The surface this nanobody covered was an acidic patch of loops and helical segments, with hydrophobic side chains lying between the charges. It belongs to a carrier domain-containing protein from Actinomycetes.

Target: MTMATLNDVKWYITETFAPDIGPDELPEDIDLNATGILTSVSTVQLLGWCGRTFRVPINSLAIDPEQLRTPLSIAEFIDAHRTDTQLEKGE

Starting nanobody: EVQLVESGGGVVQPGGSLRLSCAASGFTFSDYIMYWYRQAAGIERELIARISTRGNAGYVDSVKGRFTISRDNSENTMYLQMNSLRAEDTGLYYCAAVASAGSRPPGDIYWGQGTLVTVSS

Predicted starting complex, target first:
């Protein structure tokens, strides 16, 4: 169920790194590095956001740069590793 | 076939102005987010400005207030007005295009060949 996560990623990226682009304009498969939307610095900010917002265990993951290339791959990365919904199930 | 052709580069003194154009063909221009990049010798290509399908512009800090990106969808052309040019603005300037989320083809990046800007005293 990456659609809600994908929307959250598009909103975060545009609000934080590309406020000139509406979140509805941001293609899910745009190469964020080649278009300059993500840099080394903004990647650190993005990963921090993933940890804070979705409880992704950033510090213990070996992160393949390809997982962060597009809004869709970021959403899939979040959904594969998030623990915020598991906490609500009594863990 | 997608084509992007830049023009308007040249030699200019510090403090001078240039206007770059990017003529586009082979796609529905109004559905594309458009970008200007530059590349100085020995440095990675860097984004300097972008303009959304609705005309909202974004800039990197180093060019804010000096450069203005614009687009004319009726002419299939994007522009970069460069004022108050500095030596560090010297480089090869490329336009690039990415389809908006509302467009059917997903967002491969299409690149022009570049136009050279030299700022020298």
């Amino acid at each position: 169920m990456t659609m809600a996560t994908l929307n959250d990623v598009k909103w975060y990226i545009t609000e934080t790194f590309a406020p000139d682009i509406g979140p509805d304009e941001l293609p899910e498969d745009i190469d964020l590095n080649a278009t300059g939307i993500l840099t080394s610095v903004s990647t650190v900010q993005l990963l921090g956001w993933c940890g804070r917002t979705f409880r992704v265990p950033i510090n213990s993951l070996a992160i393949d740069p390809e997982q962060l290339r597009t809004p869709l791959s970021i959403a899939e990365f979040i959904d594969a590793h998030r623990t915020d919904t598991q906490l609500e199930k009594g863990e | 076939e997608v084509q992007l052709v830049e023009s308007g580069g040249g030699v200019v003194q510090p403090g001078g102005s240039l206007r770059l154009s990017c003529a586009a063909s082979g796609f529905t221009f109004s559905d594309y987010i458009m970008y200007w990049y530059r590349q100085a010798a020995g440095i990675e290509r860097e984004l300097i400005a972008r303009i959304s399908t609705r005309g909202n512009a974004g800039y990197v800090d180093s060019v804010k207030g000096r450069f203005t990106i614009s687009r004319d969808n009726s002419e299939n052309t994007m522009y970069l007005q460069m004022n108050s040019l500095r030596a560090e603005d010297t480089g090869l300037y490329y336009c690039a295009a990415v389809a908006s989320a509302g467009s059917r083809p997903p967002g491969d990046i299409y690149w022009g060949q570049g136009t050279l800007v030299t700022v020298s005293s």

All structures and outcomes here were computed, with predictions rather than assays deciding each comparison. Numbering is sequential along each chain. Each candidate added mutations to the best binder so far, which I call the reference.

Carrying Ser100 to Pro and Gly107 to Ala in CDR3, the first candidate was predicted to bind worse than the start. Ser100 had grazed the target's Glu25 and Pro27, and the Gly107 backbone had hydrogen-bonded to target Asp29. Both mutations restrict the backbone, but no reliable pose emerged to explain the loss.

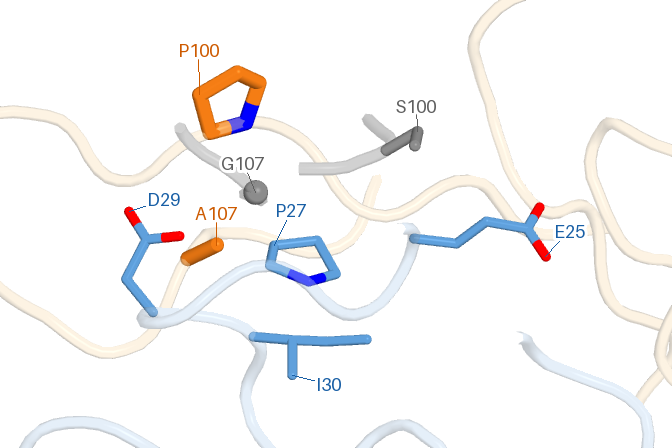
Ser100 to Pro and Gly107 to Ala overlaid on the earlier pose, with old side chains gray, new ones orange, and target Glu25, Pro27, Asp29 and Ile30 blue. Only one of the repeated predictions is pictured each time, with dashes for its possible hydrogen bonds; the discussion ignores those that don't recur across predictions.

With Ser100 to Ala and Gly102 to Asn in CDR3, the modelled complex was tighter, and this became the reference. Ala100 rested against target Glu25, while position 102 made no lasting contact before or after. Dropping the hydroxyl may have allowed a closer fit, though neither mutation was tested alone.

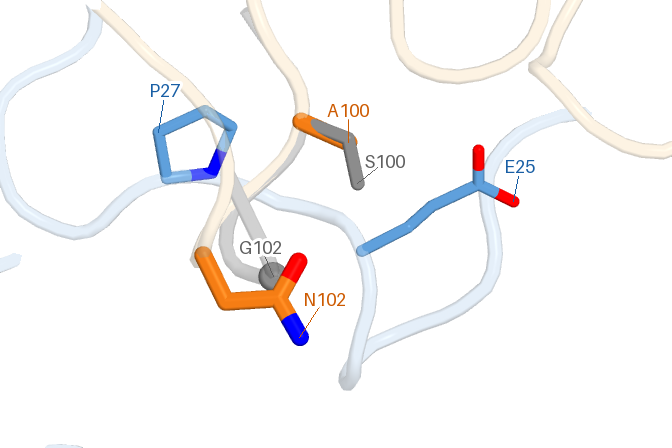
Ser100 to Ala and Gly102 to Asn, with target Glu25 and Pro27.

Next came Arg54 to Tyr and Asn56 to Tyr in CDR2, plus Ala101 to Val in CDR3, which greatly underperformed the reference in the prediction. Arg54 had formed salt bridges with target Asp24 and Glu25, Asn56 had touched target Asp20, and Ala101 had paired backbones with Glu25. The pose became uncertain, plausibly through lost charge and added bulk.

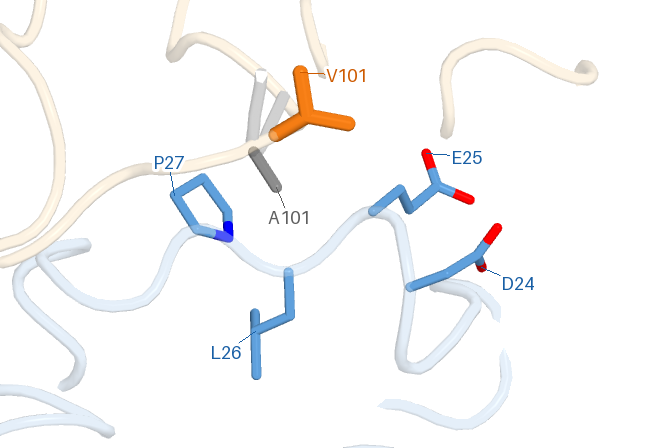
Ala101 to Val on the earlier pose, beside target Asp24 through Pro27.

The candidate with Thr28 to Pro in CDR1 and Val98 to Thr in CDR3 was expected to bind far less strongly. Thr28 had made no consistent contact, whereas Val98 had leaned on target Ile30. Proline may have distorted CDR1, but without a dependable pose the cause stayed open.

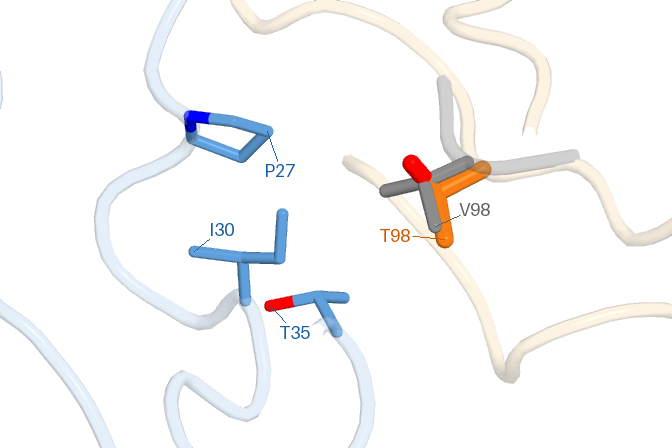
Val98 to Thr near target Pro27, Ile30 and Thr35.

When the binder received Phe29 to Asp in CDR1 with Pro106 to Arg and Gly107 to Ala in CDR3, its predicted affinity fell sharply. None of these positions steadily touched the target in the reference, and no clear pose resulted. Phe29 usually tucks into a nanobody's core, so a charge there may have unsettled the fold.

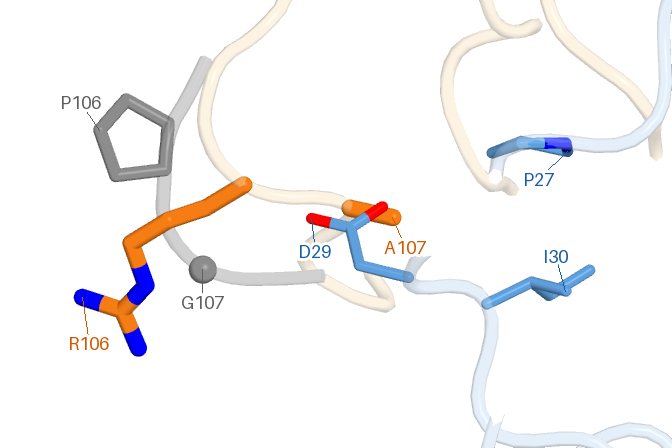
Pro106 to Arg and Gly107 to Ala on the earlier pose, beside target Pro27, Asp29 and Ile30.

Ile33 to Arg and Tyr35 to Phe in CDR1, with Arg50 to Ser in CDR2, produced much weaker predicted binding. Ile33 and Tyr35 had covered the target's Ile21 and Thr35, while Arg50 had salt-bridged its Asp20 and hydrogen-bonded to its Phe17 backbone. Removing that bridge and putting charge against a hydrophobic residue could each explain why no convincing pose remained.

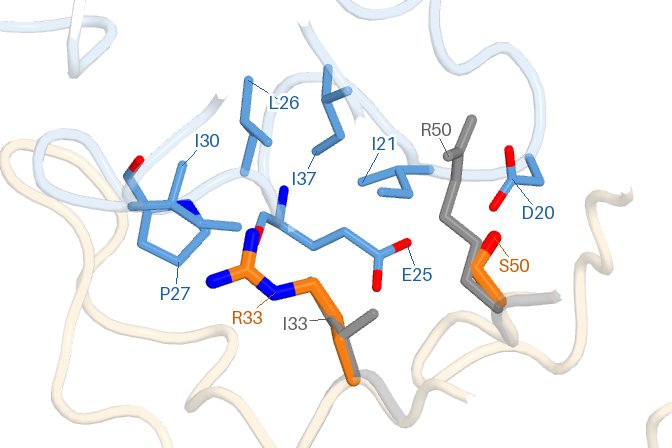
Ile33 to Arg and Arg50 to Ser on the earlier pose, around target Asp20 and Ile21.

Carrying Val98 to Thr, Pro105 to Tyr and Gly107 to Ala in CDR3, the binder was predicted to bind better and became the reference. Ala107 nestled against target Pro27, Asp29 and Ile30, with a backbone hydrogen bond to Asp29. Thr98 only brushed target Ile30 and Thr35, and position 105 still made no stable contact. The new methyl at 107 seemed the likeliest contributor, although it had also appeared in two losing combinations.

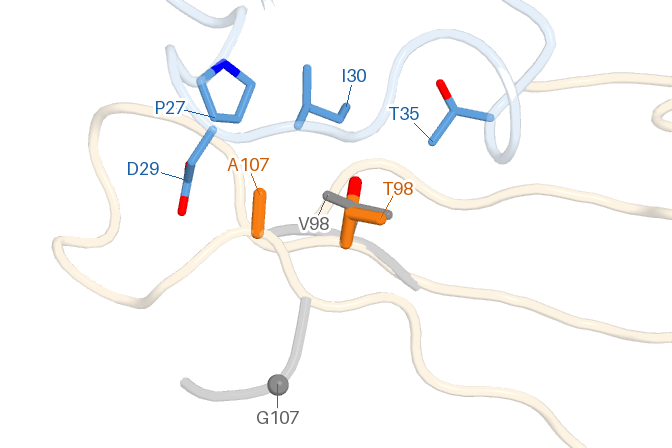
Val98 to Thr and Gly107 to Ala near target Pro27, Asp29, Ile30 and Thr35, with the old binder overlaid on the new pose.

With Gly58 to Ala in CDR2 and Pro106 to Arg, the computed complex was tighter, and both mutations were carried forward. Ala58 pressed against target Asp20, which glycine had only skimmed, perhaps filling a small gap. Arg106, like proline, hardly reached target Asp29. Meanwhile, the binder's Arg50 gave up its packing against target Ala18 and Asp20 but kept the salt bridge.

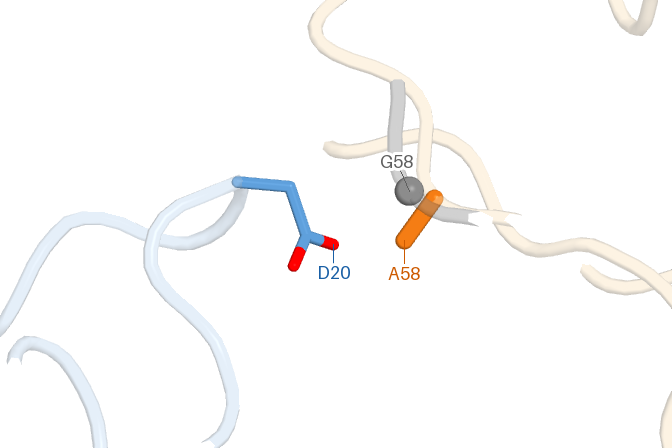
Gly58 to Ala beside target Asp20.

Then came Ala57 to Asn in CDR2 and Ala107 to Asn, which fell far short of the reference in predicted binding. Position 57 stayed at the edge of target Asp20. Asn107 kept the backbone bond to target Asp29 but packed only against Pro27, suggesting that a larger, polar group fitted poorly beside target Ile30.

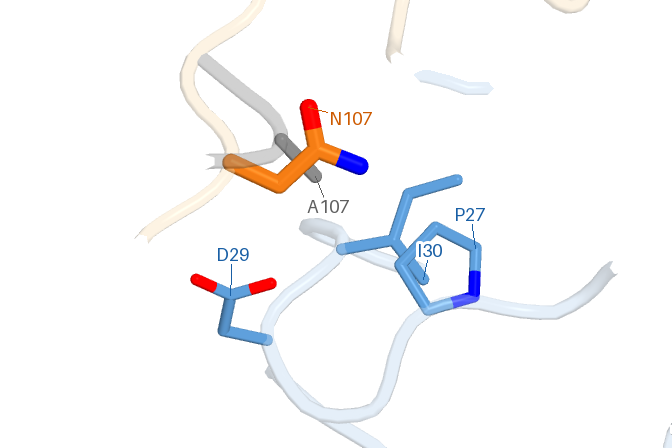
Ala107 to Asn beside target Pro27, Asp29 and Ile30.

The Ile33 to Asn and Ala107 to Glu candidate was expected to bind far less strongly, and could not be placed reliably. Asparagine probably made a poor partner for target Ile21, and glutamate would have brought negative charge up against target Asp29.

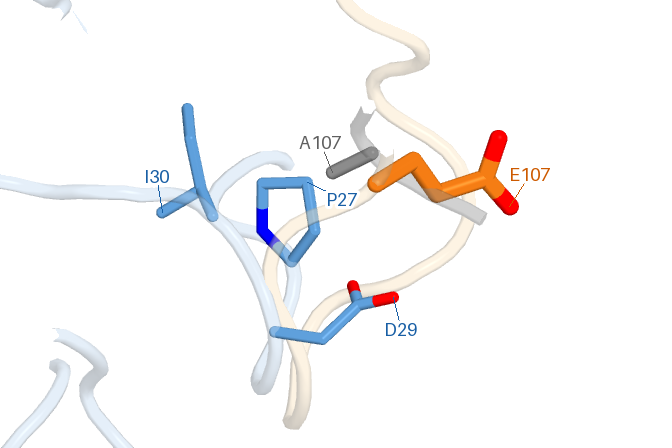
Ala107 to Glu on the earlier pose, beside target Pro27, Asp29 and Ile30.

After Arg54 to Asn, Ala58 to Lys and Ala107 to Asn, computed affinity dropped steeply, leaving no trustworthy pose. The charge that had paired with target Asp24 and Glu25 was gone, and larger side chains may have crowded both alanine sites.

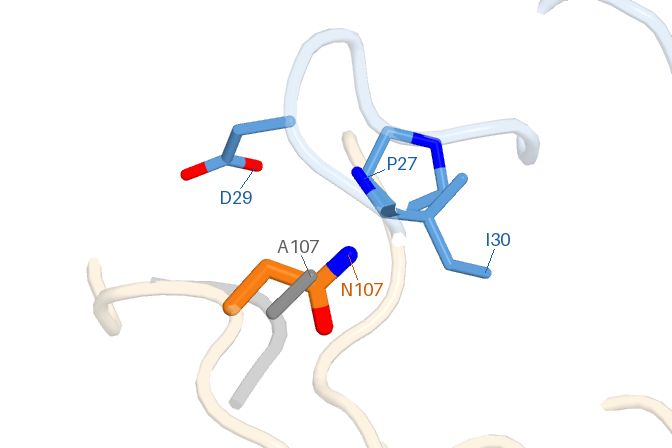
Ala107 to Asn with target Pro27, Asp29 and Ile30.

Ser52 to Arg in CDR2 and Ala101 to Arg gave much weaker modelled binding and an unresolved pose. Ser52 had hydrogen-bonded to the target's Asp20 backbone and touched its Ile21, while Ala101 had lain along its Glu25, Leu26 and Pro27. Even on an acidic surface, arginine was probably too large for such close quarters.

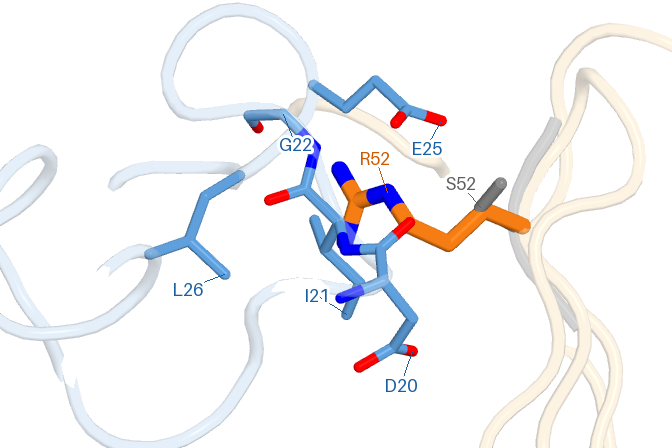
Ser52 to Arg on the earlier pose, near target Asp20, Ile21 and Glu25.

Carrying Ile33 to Phe, plus Thr53 to Asn and Ala58 to Asn in CDR2, the binder was predicted to bind worse. Phe33 reached target Glu25 and Ile30 as well as Ile21, and Asn58 still met target Asp20. However, position 53 lost both hydrogen bonds to Glu25, binder Ser52 lost its bond to Asp20, and binder Arg50 came away from Ile21. The extra packing apparently did not compensate.

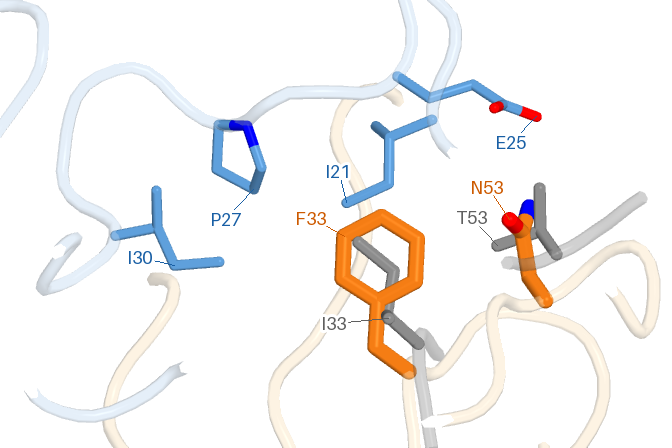
Ile33 to Phe and Thr53 to Asn near target Ile21, Glu25 and Ile30.

The candidate with Thr98 to Val, Arg104 to Pro and Ala107 to Gly in CDR3 was expected to bind far less strongly, and had no settled pose. Glycine removed the methyl facing target Pro27, Asp29 and Ile30. Arg104 had made no regular contact, but proline could have reshaped the loop.

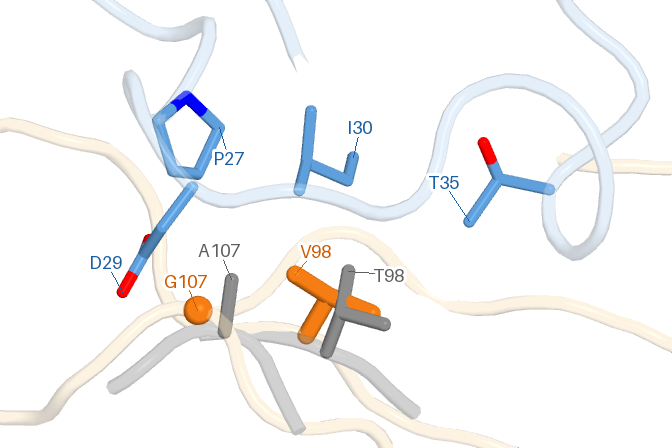
Thr98 to Val and Ala107 to Gly near target Pro27, Asp29, Ile30 and Thr35.

With Asn56 to Tyr, Thr98 to Gln and Ala101 to Tyr, predicted affinity fell a long way and the pose was uncertain. All three added bulk. Crowding seemed especially plausible at 101, whose backbone had bonded directly to that of target Glu25.

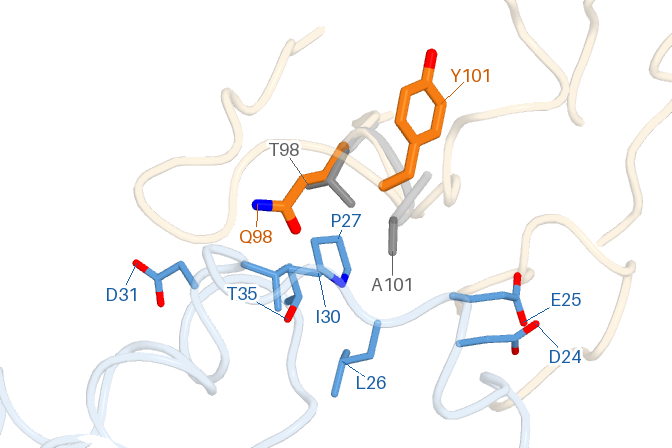
Thr98 to Gln and Ala101 to Tyr on the earlier pose, near target Glu25, Pro27, Ile30 and Thr35.

Arg106 to Pro and Ala107 to Ser produced far weaker computed binding. Position 106 remained marginal, and binder Ala100 gained contact with target Glu25. Ser107 kept alanine's packing partners but bonded to target Asp29 through its side chain instead of its backbone. These modest shifts did not explain so large a loss.

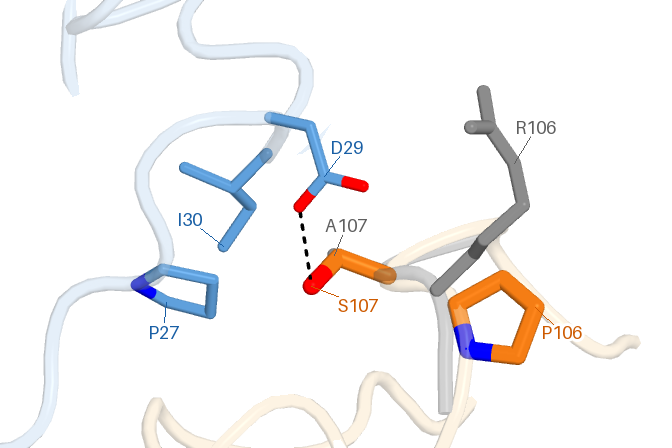
Arg106 to Pro and Ala107 to Ser beside target Pro27, Asp29 and Ile30.

Carrying Arg104 to Tyr along with Arg106 to Pro and Ala107 to Ser, the binder was predicted to bind far worse. Tyr104 found no steady partner, and Ser107 again traded away the backbone bond, this time also losing target Ile30. Binder Thr53 gained packing against target Glu25, but removing two arginines may have weakened attraction to the acidic surface.

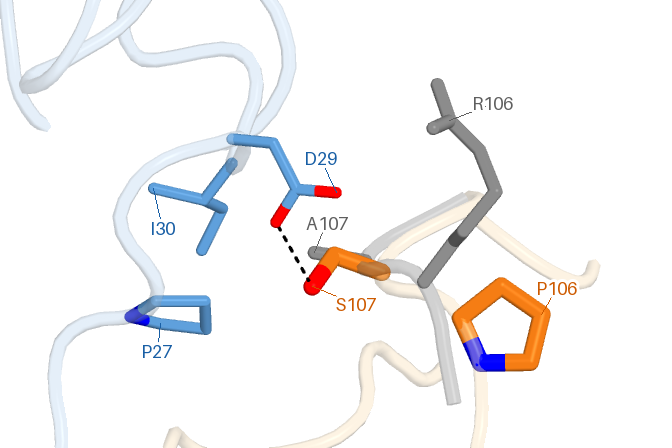
Ala107 to Ser and Arg106 to Pro with target Pro27, Asp29 and Ile30.

With Arg106 to Thr and Ala107 to Val, the modelled complex was much less tight. Thr106 made no lasting contact. Val107 still lay against target Pro27, Asp29 and Ile30 but lacked the backbone hydrogen bond, perhaps because its branched side chain held the loop away.

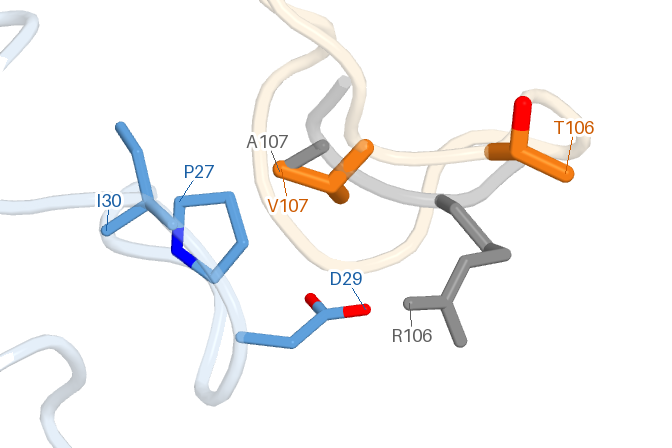
Arg106 to Thr and Ala107 to Val beside target Pro27, Asp29 and Ile30.

The best design combined Gly58 to Ala, Val98 to Thr, Ser100 to Ala, Gly102 to Asn, Pro105 to Tyr, Pro106 to Arg and Gly107 to Ala. It was predicted to bind far better than the start, with moderate confidence in its interface.

Final nanobody: EVQLVESGGGVVQPGGSLRLSCAASGFTFSDYIMYWYRQAAGIERELIARISTRGNAAYVDSVKGRFTISRDNSENTMYLQMNSLRAEDTGLYYCAATAAANSRYRADIYWGQGTLVTVSS

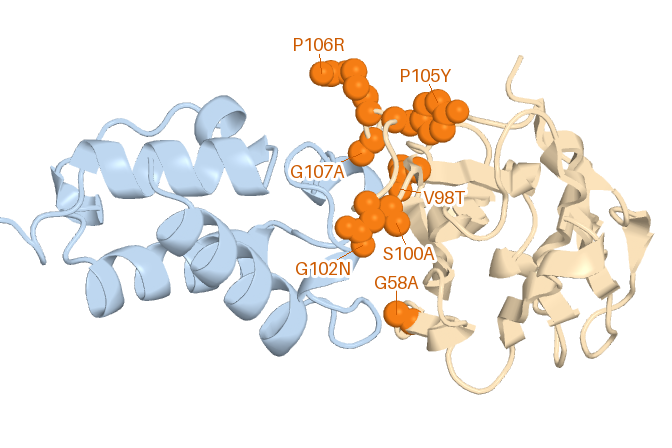
The final complex, with the target pale blue, the binder pale orange, and side chains differing from the start as orange spheres.

Overall, the predictions favored small binder side chains where the chains came closest: Ala107 against the target's Pro27, Asp29 and Ile30, Ala101 along its Glu25 to Pro27, and Ala58 at its Asp20. They favored binder Arg50 and Arg54 opposite the target's Asp20, Asp24 and Glu25, with Ser52 and Thr53 on the binder supplying hydrogen bonds. The binder's hydrophobic Ile33 covered target Ile21, while its Tyr35, Tyr37, Leu47 and Ile109 held the target's Ala34 to Gly36 stretch.

Because mutations always came in groups, these preferences are inferences. The predictions argued against removing the salt-bridging arginines, adding bulk at 52 or 101, making 33 polar, replacing alanine at 107, and trading hydrogen bonds for extra packing.